Researcher: The target is a MazG-like family protein from Effusibacillus: MTVRDTQKELDIAKNIKMIEWLKTEVVETVAVLFRGFQQGSETLLKGGLANLVVLSYLMARRLGMRYSQFDSQIREQIRQNLEMDDAFFDWREDLSILEEHFQNKK

The starting minibinder is: SFEALPELLRKMPFNFRRRLAKVIAAIRKLAEAIANGESEEEIQKRISKVIKALEKAVKVLKKDIGELDEIIDELENQ

Computed backbone of the complex, before any changes:
């Protein structure tokens, strides 16, 4: 194995570790949310929800997306959810407000 | 015999998949308890089991990260 091959293997291992760490944090945050609902803790719920958003952006970067690309993906997902019959019908007003929020930010 | 990184990468998905299956099973039992109108005490017990399953999945992922750290250390020292 050459010096270049060793450096490539090191870069791969470090990137995989970053992704695994983020996967771990997402799973932990879901556990925090369940605990927040169980305890009625607004602090745990607010922190957990915000952390899921932060972790999603960090993961998108690790997967090769720029933050602006991920913002566009979120806008497209909101649009797709608004177009779905039945699944998000009761959420249409909330989703429209969320869509407007993302338009005004980016 | 084998390079440590390829061997770890091969087993990591199976480690997580097994724990994910246990999380899904715990969530299903919680959903059944709710649908059957079981007591608040039983529902809280099922929620605690979901939390525990999630925490066990975290432990397995952290073990895999620890093995990655060892490989990174070896590569950096060479």
């Amino acid at each position: 194995m050459t010096v270049r091959d060793t450096q490539k293997e090191l870069d791969i291992a470090k990137n995989i570790k970053m992704i695994e760490w983020l996967k771990t944090e997402v799973v932990e945050t879901v556990a925090v949310l369940f605990r927040g609902f169980q305890q009625g803790s607004e602090t745990l719920l607010k922190g957990g929800l915000a952390n899921l958003v932060v972790l999603s952006y960090l993961m998108a970067r690790r997967l090769g997306m720029r933050y602006s690309q991920f913002d566009s993906q979120i806008r497209e997902q909101i649009r797709q959810n608004l177009e779905m019959d039945d699944a998000f019908f009761d959420w249409r007003e909330d989703l429209s407000i969320l869509e407007e929020h993302f338009q005004n930010k980016k | 015999s084998f390079e440590a990184l390829p061997e770890l990468l091969r087993k990591m998905p199976f480690n997580f998949r097994r724990r994910l299956a246990k999380v899904i099973a715990a969530i299903r039992k919680l959903a059944e308890a709710i649908a059957n109108g079981e007591s608040e005490e039983e529902i809280q017990k099922r929620i605690s089991k979901v939390i525990k399953a999630l925490e066990k999945a975290v432990k397995v992922l952290k073990k895999d990260i620890g093995e990655l750290d060892e490989i990174i250390d070896e590569l950096e020292n060479q």

Modeller: All structures and binding outcomes here are computed predictions, not measurements.

Researcher: What does Leu68Tyr do? The binder's Leu68, on helix 2, packs against target Ile16 and Lys17.

Modeller: It scores below the starting design, which remains our reference, the best design so far. Tyrosine keeps the same partners, but binder Leu54 loses target Phe34. The larger ring may shift the helix slightly.

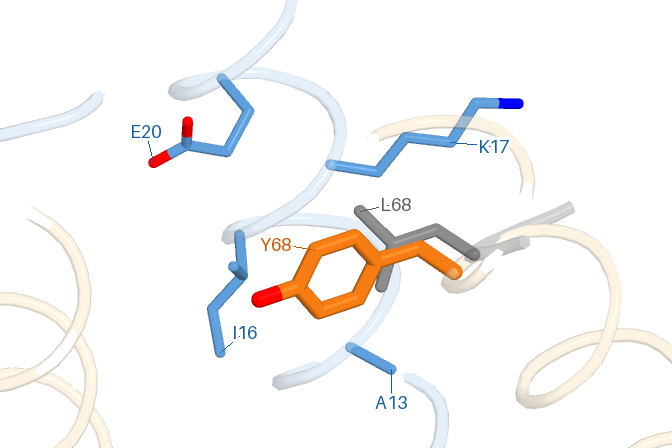
Leu68Tyr near target Ile16 and Lys17, with the old side chain gray, the new one orange and target residues blue. Each close-up shows one of several predicted models, with close polar atoms joined by dashes; the discussion ignores those that don't recur across predictions.

Researcher: And Lys62Arg/Ile72Ser? On helix 2, Lys62 rests on target Thr24, and Ile72 lies against target Leu10, Ala13, Lys14 and Lys17.

Modeller: The pair scores below the reference. Arginine forms salt bridges with target Glu25 and Glu28, while the small, polar serine only grazes Leu10 and Ala13. Lost packing may outweigh the charge pairing, though the effects aren't separated.

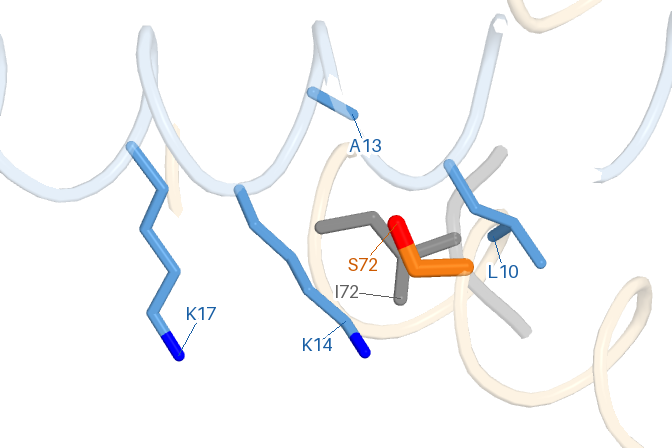
Ile72Ser beside target Leu10, Ala13, Lys14 and Lys17.

Researcher: Leu30, on the binder's helix 1, hardly reaches target Phe34. What about Leu30Tyr?

Modeller: This variant scores above the reference and replaces it. Tyrosine packs against Phe34, so aromatic contact is a plausible reason, even though binder Leu54 loses its own contact with that ring.

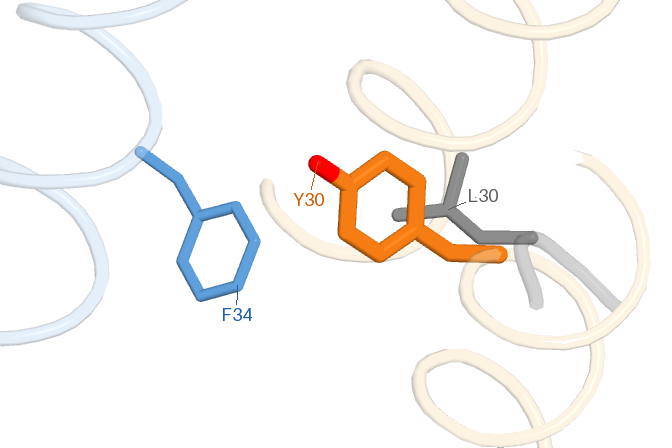
Leu30Tyr beside target Phe34.

Researcher: Near the end of helix 2, Glu76 touches target Leu10 and forms a salt bridge with target Lys14. How does Glu76Val fare?

Modeller: It scores below the reference. Valine still meets Leu10 but has no charge to offer Lys14, which suggests the salt bridge matters.

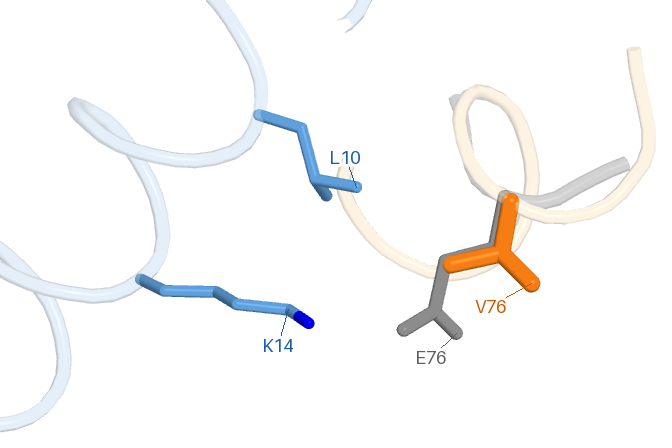
Glu76Val with target Leu10 and Lys14.

Researcher: What about Lys56Gln, where the helix 2 lysine has no steady target contact?

Modeller: It scores about level, and the reference stays. Glutamine finds no steady partner either, so the interface probably feels little difference.

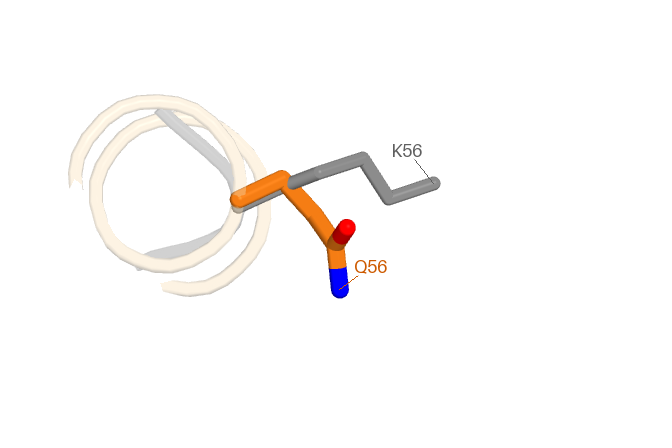
Lys56Gln, with no target residue close enough to draw.

Researcher: Take Asn15Asp/Ile65Asn. Asn15, on helix 1, has no lasting contact, while Ile65, on helix 2, packs against target Lys17, Glu20 and Trp21.

Modeller: That scores far below the reference, and the binder's placement becomes too uncertain to read contacts from. Losing a hydrophobic side chain beside Trp21 could contribute, as could the added negative charge.

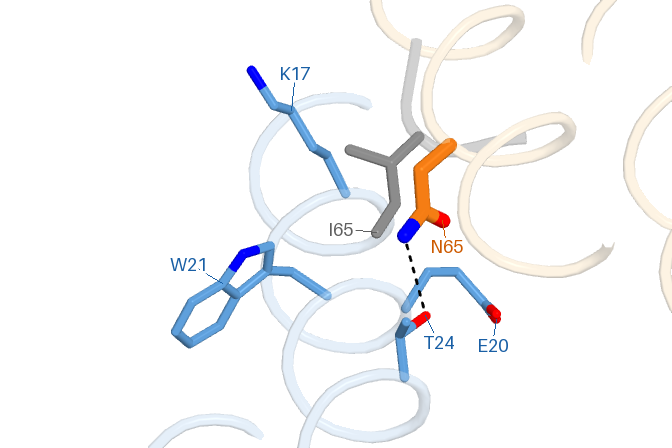
Ile65Asn with target Lys17, Glu20, Trp21 and Thr24.

Researcher: Leu20, on the binder's helix 1, makes no consistent contact with the target. What happens with Leu20Met?

Modeller: We have a new reference, since it scores above the previous one. Methionine reaches target Val27, and binder Phe16 picks up target Lys23, although binder Ile65 loses some packing. The longer, flexible side chain probably spans a gap that leucine cannot.

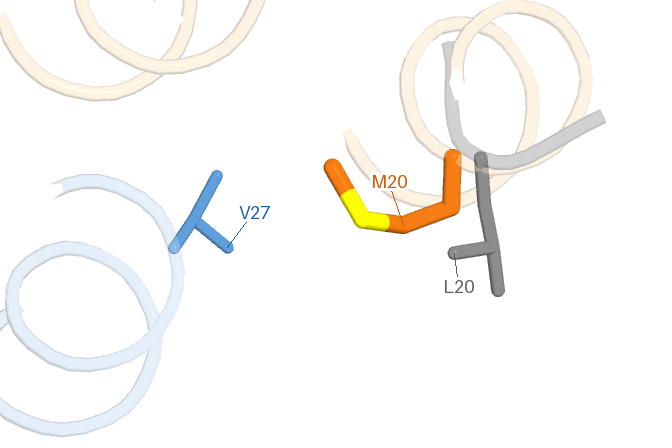
Leu20Met beside target Val27.

Researcher: And Leu61Gln, in the middle of helix 2, where leucine sits against target Thr24?

Modeller: The two score about the same, so leucine stays. Glutamine keeps that packing and hydrogen-bonds to target Glu20 and Thr24. Those bonds may only repay the cost of taking a polar group out of water.

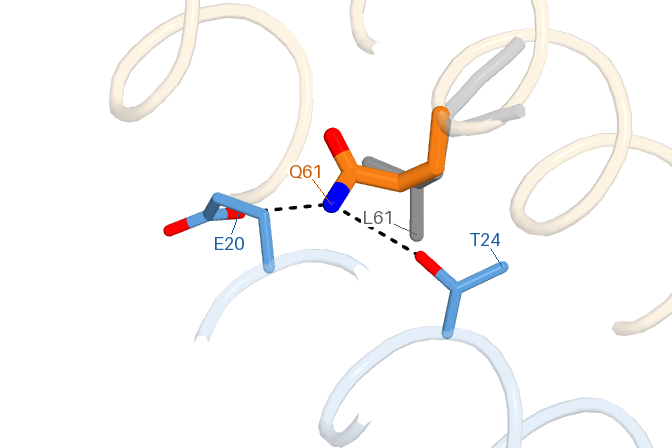
Leu61Gln with target Glu20 and Thr24.

Researcher: How about Phe2Trp/Val58Ile? Phe2, at the start of helix 1, touches target Met1, and Val58, on helix 2, packs against target Val27 and Glu28.

Modeller: Together they score below the reference. Tryptophan adds contact with target Glu9 and isoleucine keeps valine's partners, so the contacts don't account for the drop.

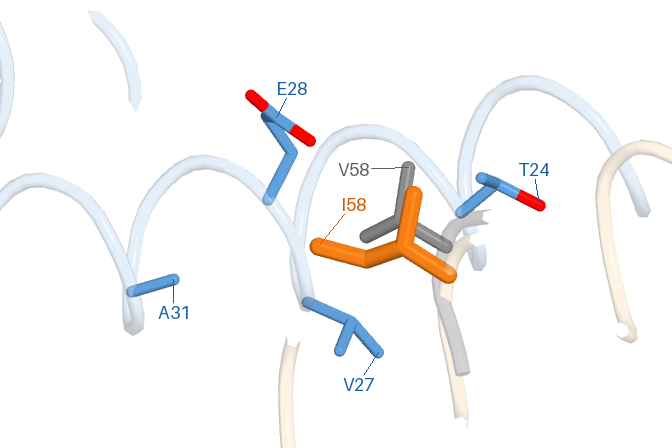
Val58Ile among target Thr24, Val27, Glu28 and Ala31.

Researcher: Ile51, on helix 2, lies against target Phe34, Arg35 and Gln38. What does Ile51Asn give?

Modeller: A variant that scores far below the reference. Asparagine merely brushes those residues and target Ala31. This single substitution suggests that hydrophobic packing against Phe34 and the aliphatic stretch of Arg35 is central to predicted binding.

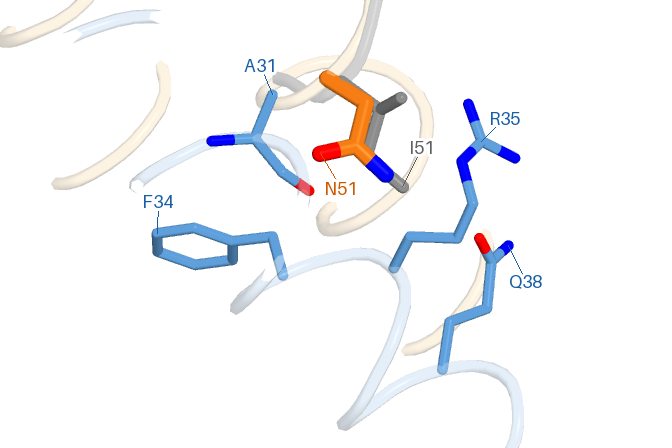
Ile51Asn with target Ala31, Phe34, Arg35 and Gln38.

Researcher: Consider Ile47Tyr/Lys62Arg, both on helix 2. Ile47 touches target Gln38, and Lys62 now pairs with target Glu28 as well as resting on Thr24.

Modeller: It scores roughly even with the reference, and neither substitution is kept. Tyrosine packs against target Phe34 and Gln38 and hydrogen-bonds to the Phe34 backbone, while arginine bridges Glu25 and Glu28. Extra contacts evidently need not strengthen predicted binding.

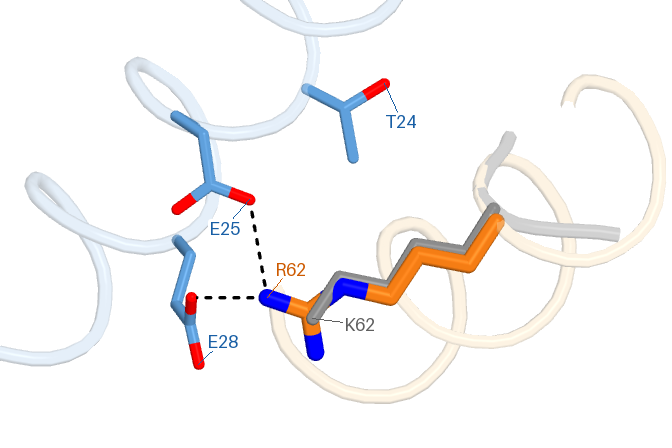
Lys62Arg with target Thr24, Glu25 and Glu28.

Researcher: What about Leu61Met/Lys62Arg? Both original residues touch target Thr24, and the lysine also has its salt bridge to target Glu28.

Modeller: This combination scores above the reference, and both substitutions carry forward. Methionine packs against target Lys23 and Thr24, arginine pairs with Glu25 and Glu28, and binder Ile65 regains target Lys17 and Trp21. Longer reach may suit both sites, but neither substitution appears alone, so the credit belongs to the pair.

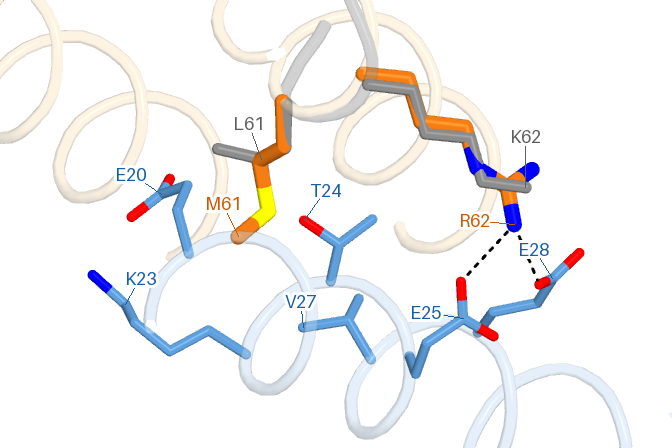
Leu61Met/Lys62Arg with target Lys23, Thr24, Glu25 and Glu28.

Researcher: And Phe2Trp/Ile65Asn? Phe2 now just skims target Glu9, while Ile65 sits against target Lys17, Glu20 and Trp21.

Modeller: The result scores below the reference. Tryptophan meets target Met1 and Thr6. Asparagine keeps Glu20 and hydrogen-bonds to target Thr24, but loses Lys17 and Trp21. Both variants containing Asn65 fall, which hints at a hydrophobic preference, though each carries another substitution.

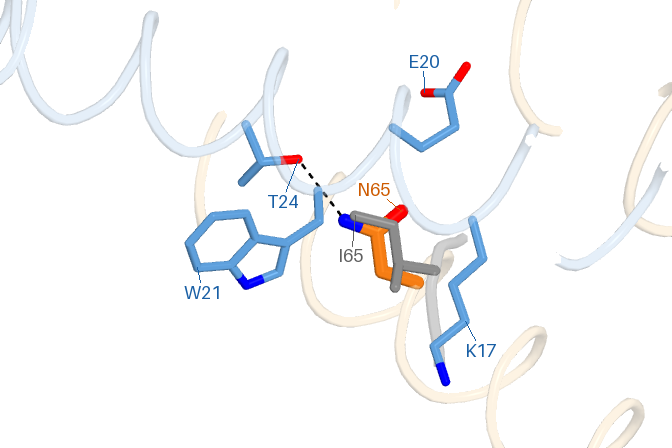
Ile65Asn near target Lys17, Glu20, Trp21 and Thr24.

Researcher: What does Ile72Val do, given isoleucine's packing against target Leu10, Ala13, Lys14 and Lys17?

Modeller: Valine scores below the reference. One carbon shorter, it no longer reaches Lys17, and binder Ile65 loses that residue too. As the serine variant also hints, this site seems to need isoleucine's full bulk.

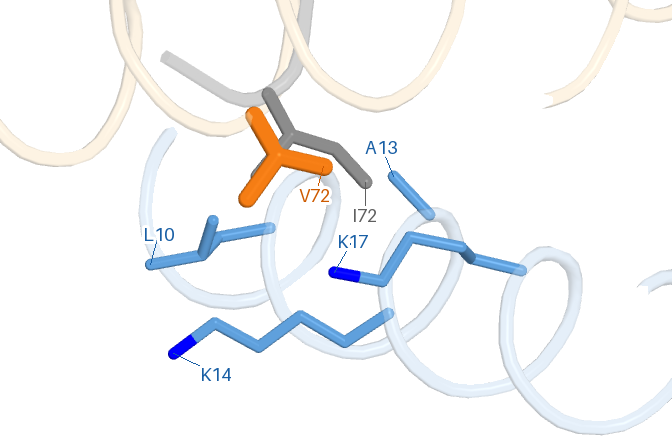
Ile72Val with target Leu10, Ala13, Lys14 and Lys17.

Researcher: On helix 1, Phe2 only grazes target Glu9, and Arg28 has no steady target partner. How does Phe2Trp/Arg28Lys compare?

Modeller: It scores below the reference. Lysine has no steady partner either. Tryptophan packs against Glu9, but binder Leu5 loses target Glu9 and Ala13, so the larger ring may be displacing its neighbour.

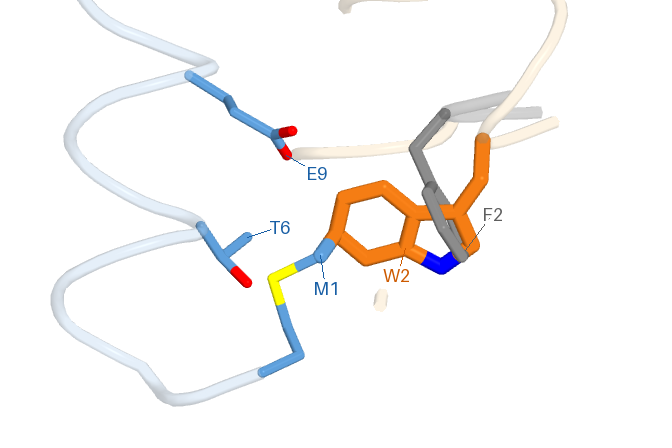
Phe2Trp with target Met1, Thr6 and Glu9.

Researcher: Early in helix 2, Ile47 packs against target Gln38 and Ser48 hydrogen-bonds to it. What about Ile47Ser/Ser48Thr?

Modeller: That scores on a par with the reference, which stays. Threonine preserves the hydrogen bond, while serine only lightly touches target Phe34 and Gln38. With the tyrosine variant also level, binder position 47 looks tolerant.

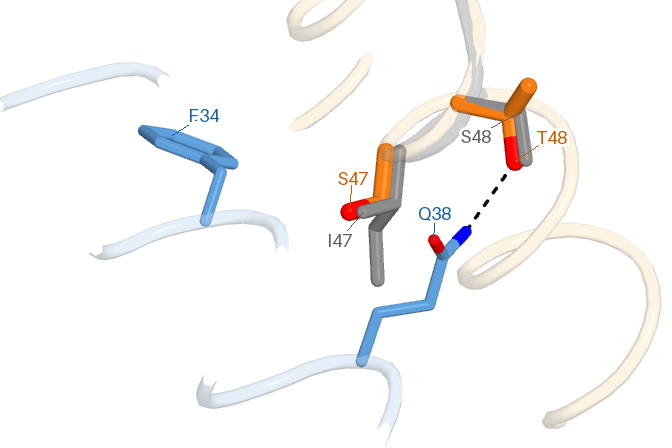
Ile47Ser/Ser48Thr with target Phe34 and Gln38.

Researcher: And Leu5Asp/Phe16Tyr, on helix 1? Leu5 lies against target Glu9 and Ala13, and Phe16 against target Lys23.

Modeller: This one scores far below the reference. Tyrosine hydrogen-bonds to Lys23, but aspartate puts a negative charge close to Glu9, and binder Leu9, Met12 and Met20 lose their earlier contacts. Repulsion may unseat the helix, though the tyrosine could share responsibility.

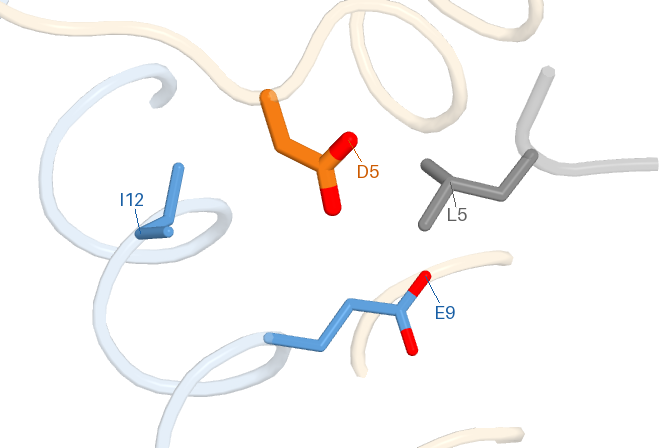
Leu5Asp near target Glu9 and Ile12, with the old binder laid onto the new pose.

Researcher: What happens with Ala57Asn/Glu76Met, on helix 2? Ala57 scarcely meets target Val27, and Glu76 contacts target Leu10 and pairs with target Lys14.

Modeller: They score below the reference. Asparagine remains marginal, and binder Met20 loses Val27. Methionine at 76 keeps Leu10 but gives up the salt bridge, a likely cost given the valine result.

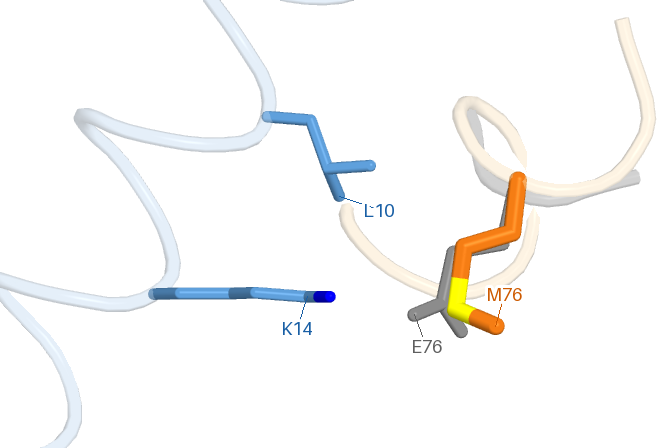
Glu76Met with target Leu10 and Lys14.

Researcher: How about Phe2Tyr/Val58Leu? Phe2 is at the fringe of target Glu9, and Val58 packs against target Thr24, Val27 and Glu28.

Modeller: The variant scores below the reference. Tyrosine touches target Met1 and leucine keeps valine's partners, but binder Arg62 loses its bridge to target Glu25. Extra bulk at 58 may disturb the fit, although both substitutions there come with a change at position 2.

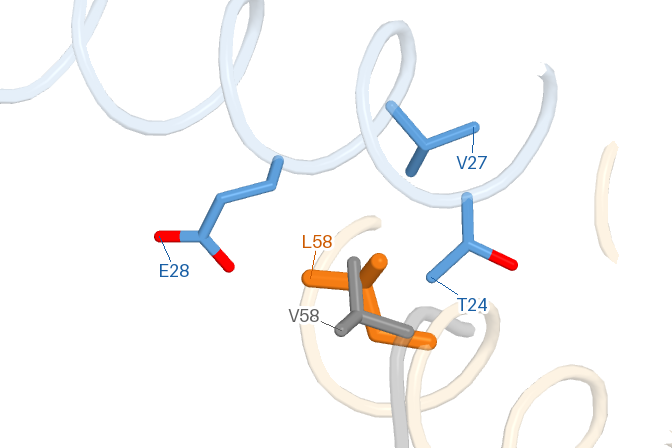
Val58Leu with target Thr24, Val27 and Glu28.

Researcher: Which design is best overall?

Modeller: The one carrying Leu20Met/Leu30Tyr/Leu61Met/Lys62Arg. It scores far above the start and has a confidently predicted interface, although Tyr30's contact with target Phe34 is not a steady part of it.

Its sequence is: SFEALPELLRKMPFNFRRRMAKVIAAIRKYAEAIANGESEEEIQKRISKVIKALEKAVKVMRKDIGELDEIIDELENQ

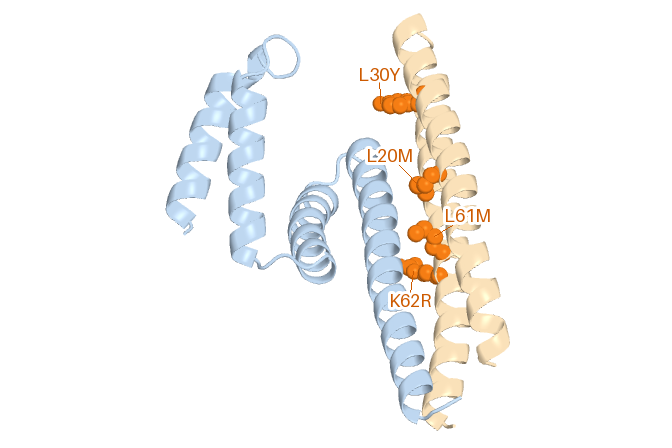
The final complex, with the target pale blue, the binder pale orange and side chains that differ from the start as orange spheres.

Researcher: What does this target want from a binder?

Modeller: The predictions favor a hydrophobic stripe along the binder's helix 2. Ile51 against target Phe34 and Arg35, and Ile72 against target Leu10, Ala13 and Lys14, have the clearest support, with Leu54, Val58, Ile65 and Leu68 between them. Beside that stripe, they favor complementary charges: binder Glu76 to target Lys14, with Glu55 to Arg35 and Asp69 to Lys17 present but untested. Binder Met61 and Arg62 are favored together, facing target Lys23, Thr24, Glu25 and Glu28. On helix 1, the predictions favor a long hydrophobic residue at 20 to reach target Val27, and tyrosine at 30. Binder positions 47 and 56 appear forgiving.

They disfavor polar or smaller side chains at binder positions 51 and 72, tyrosine at 68 and losing the acid at 76. Less certainly, since these substitutions come in pairs, it seems best to avoid asparagine at 65, added bulk at 2 or 58, and a negative charge at 5 beside target Glu9.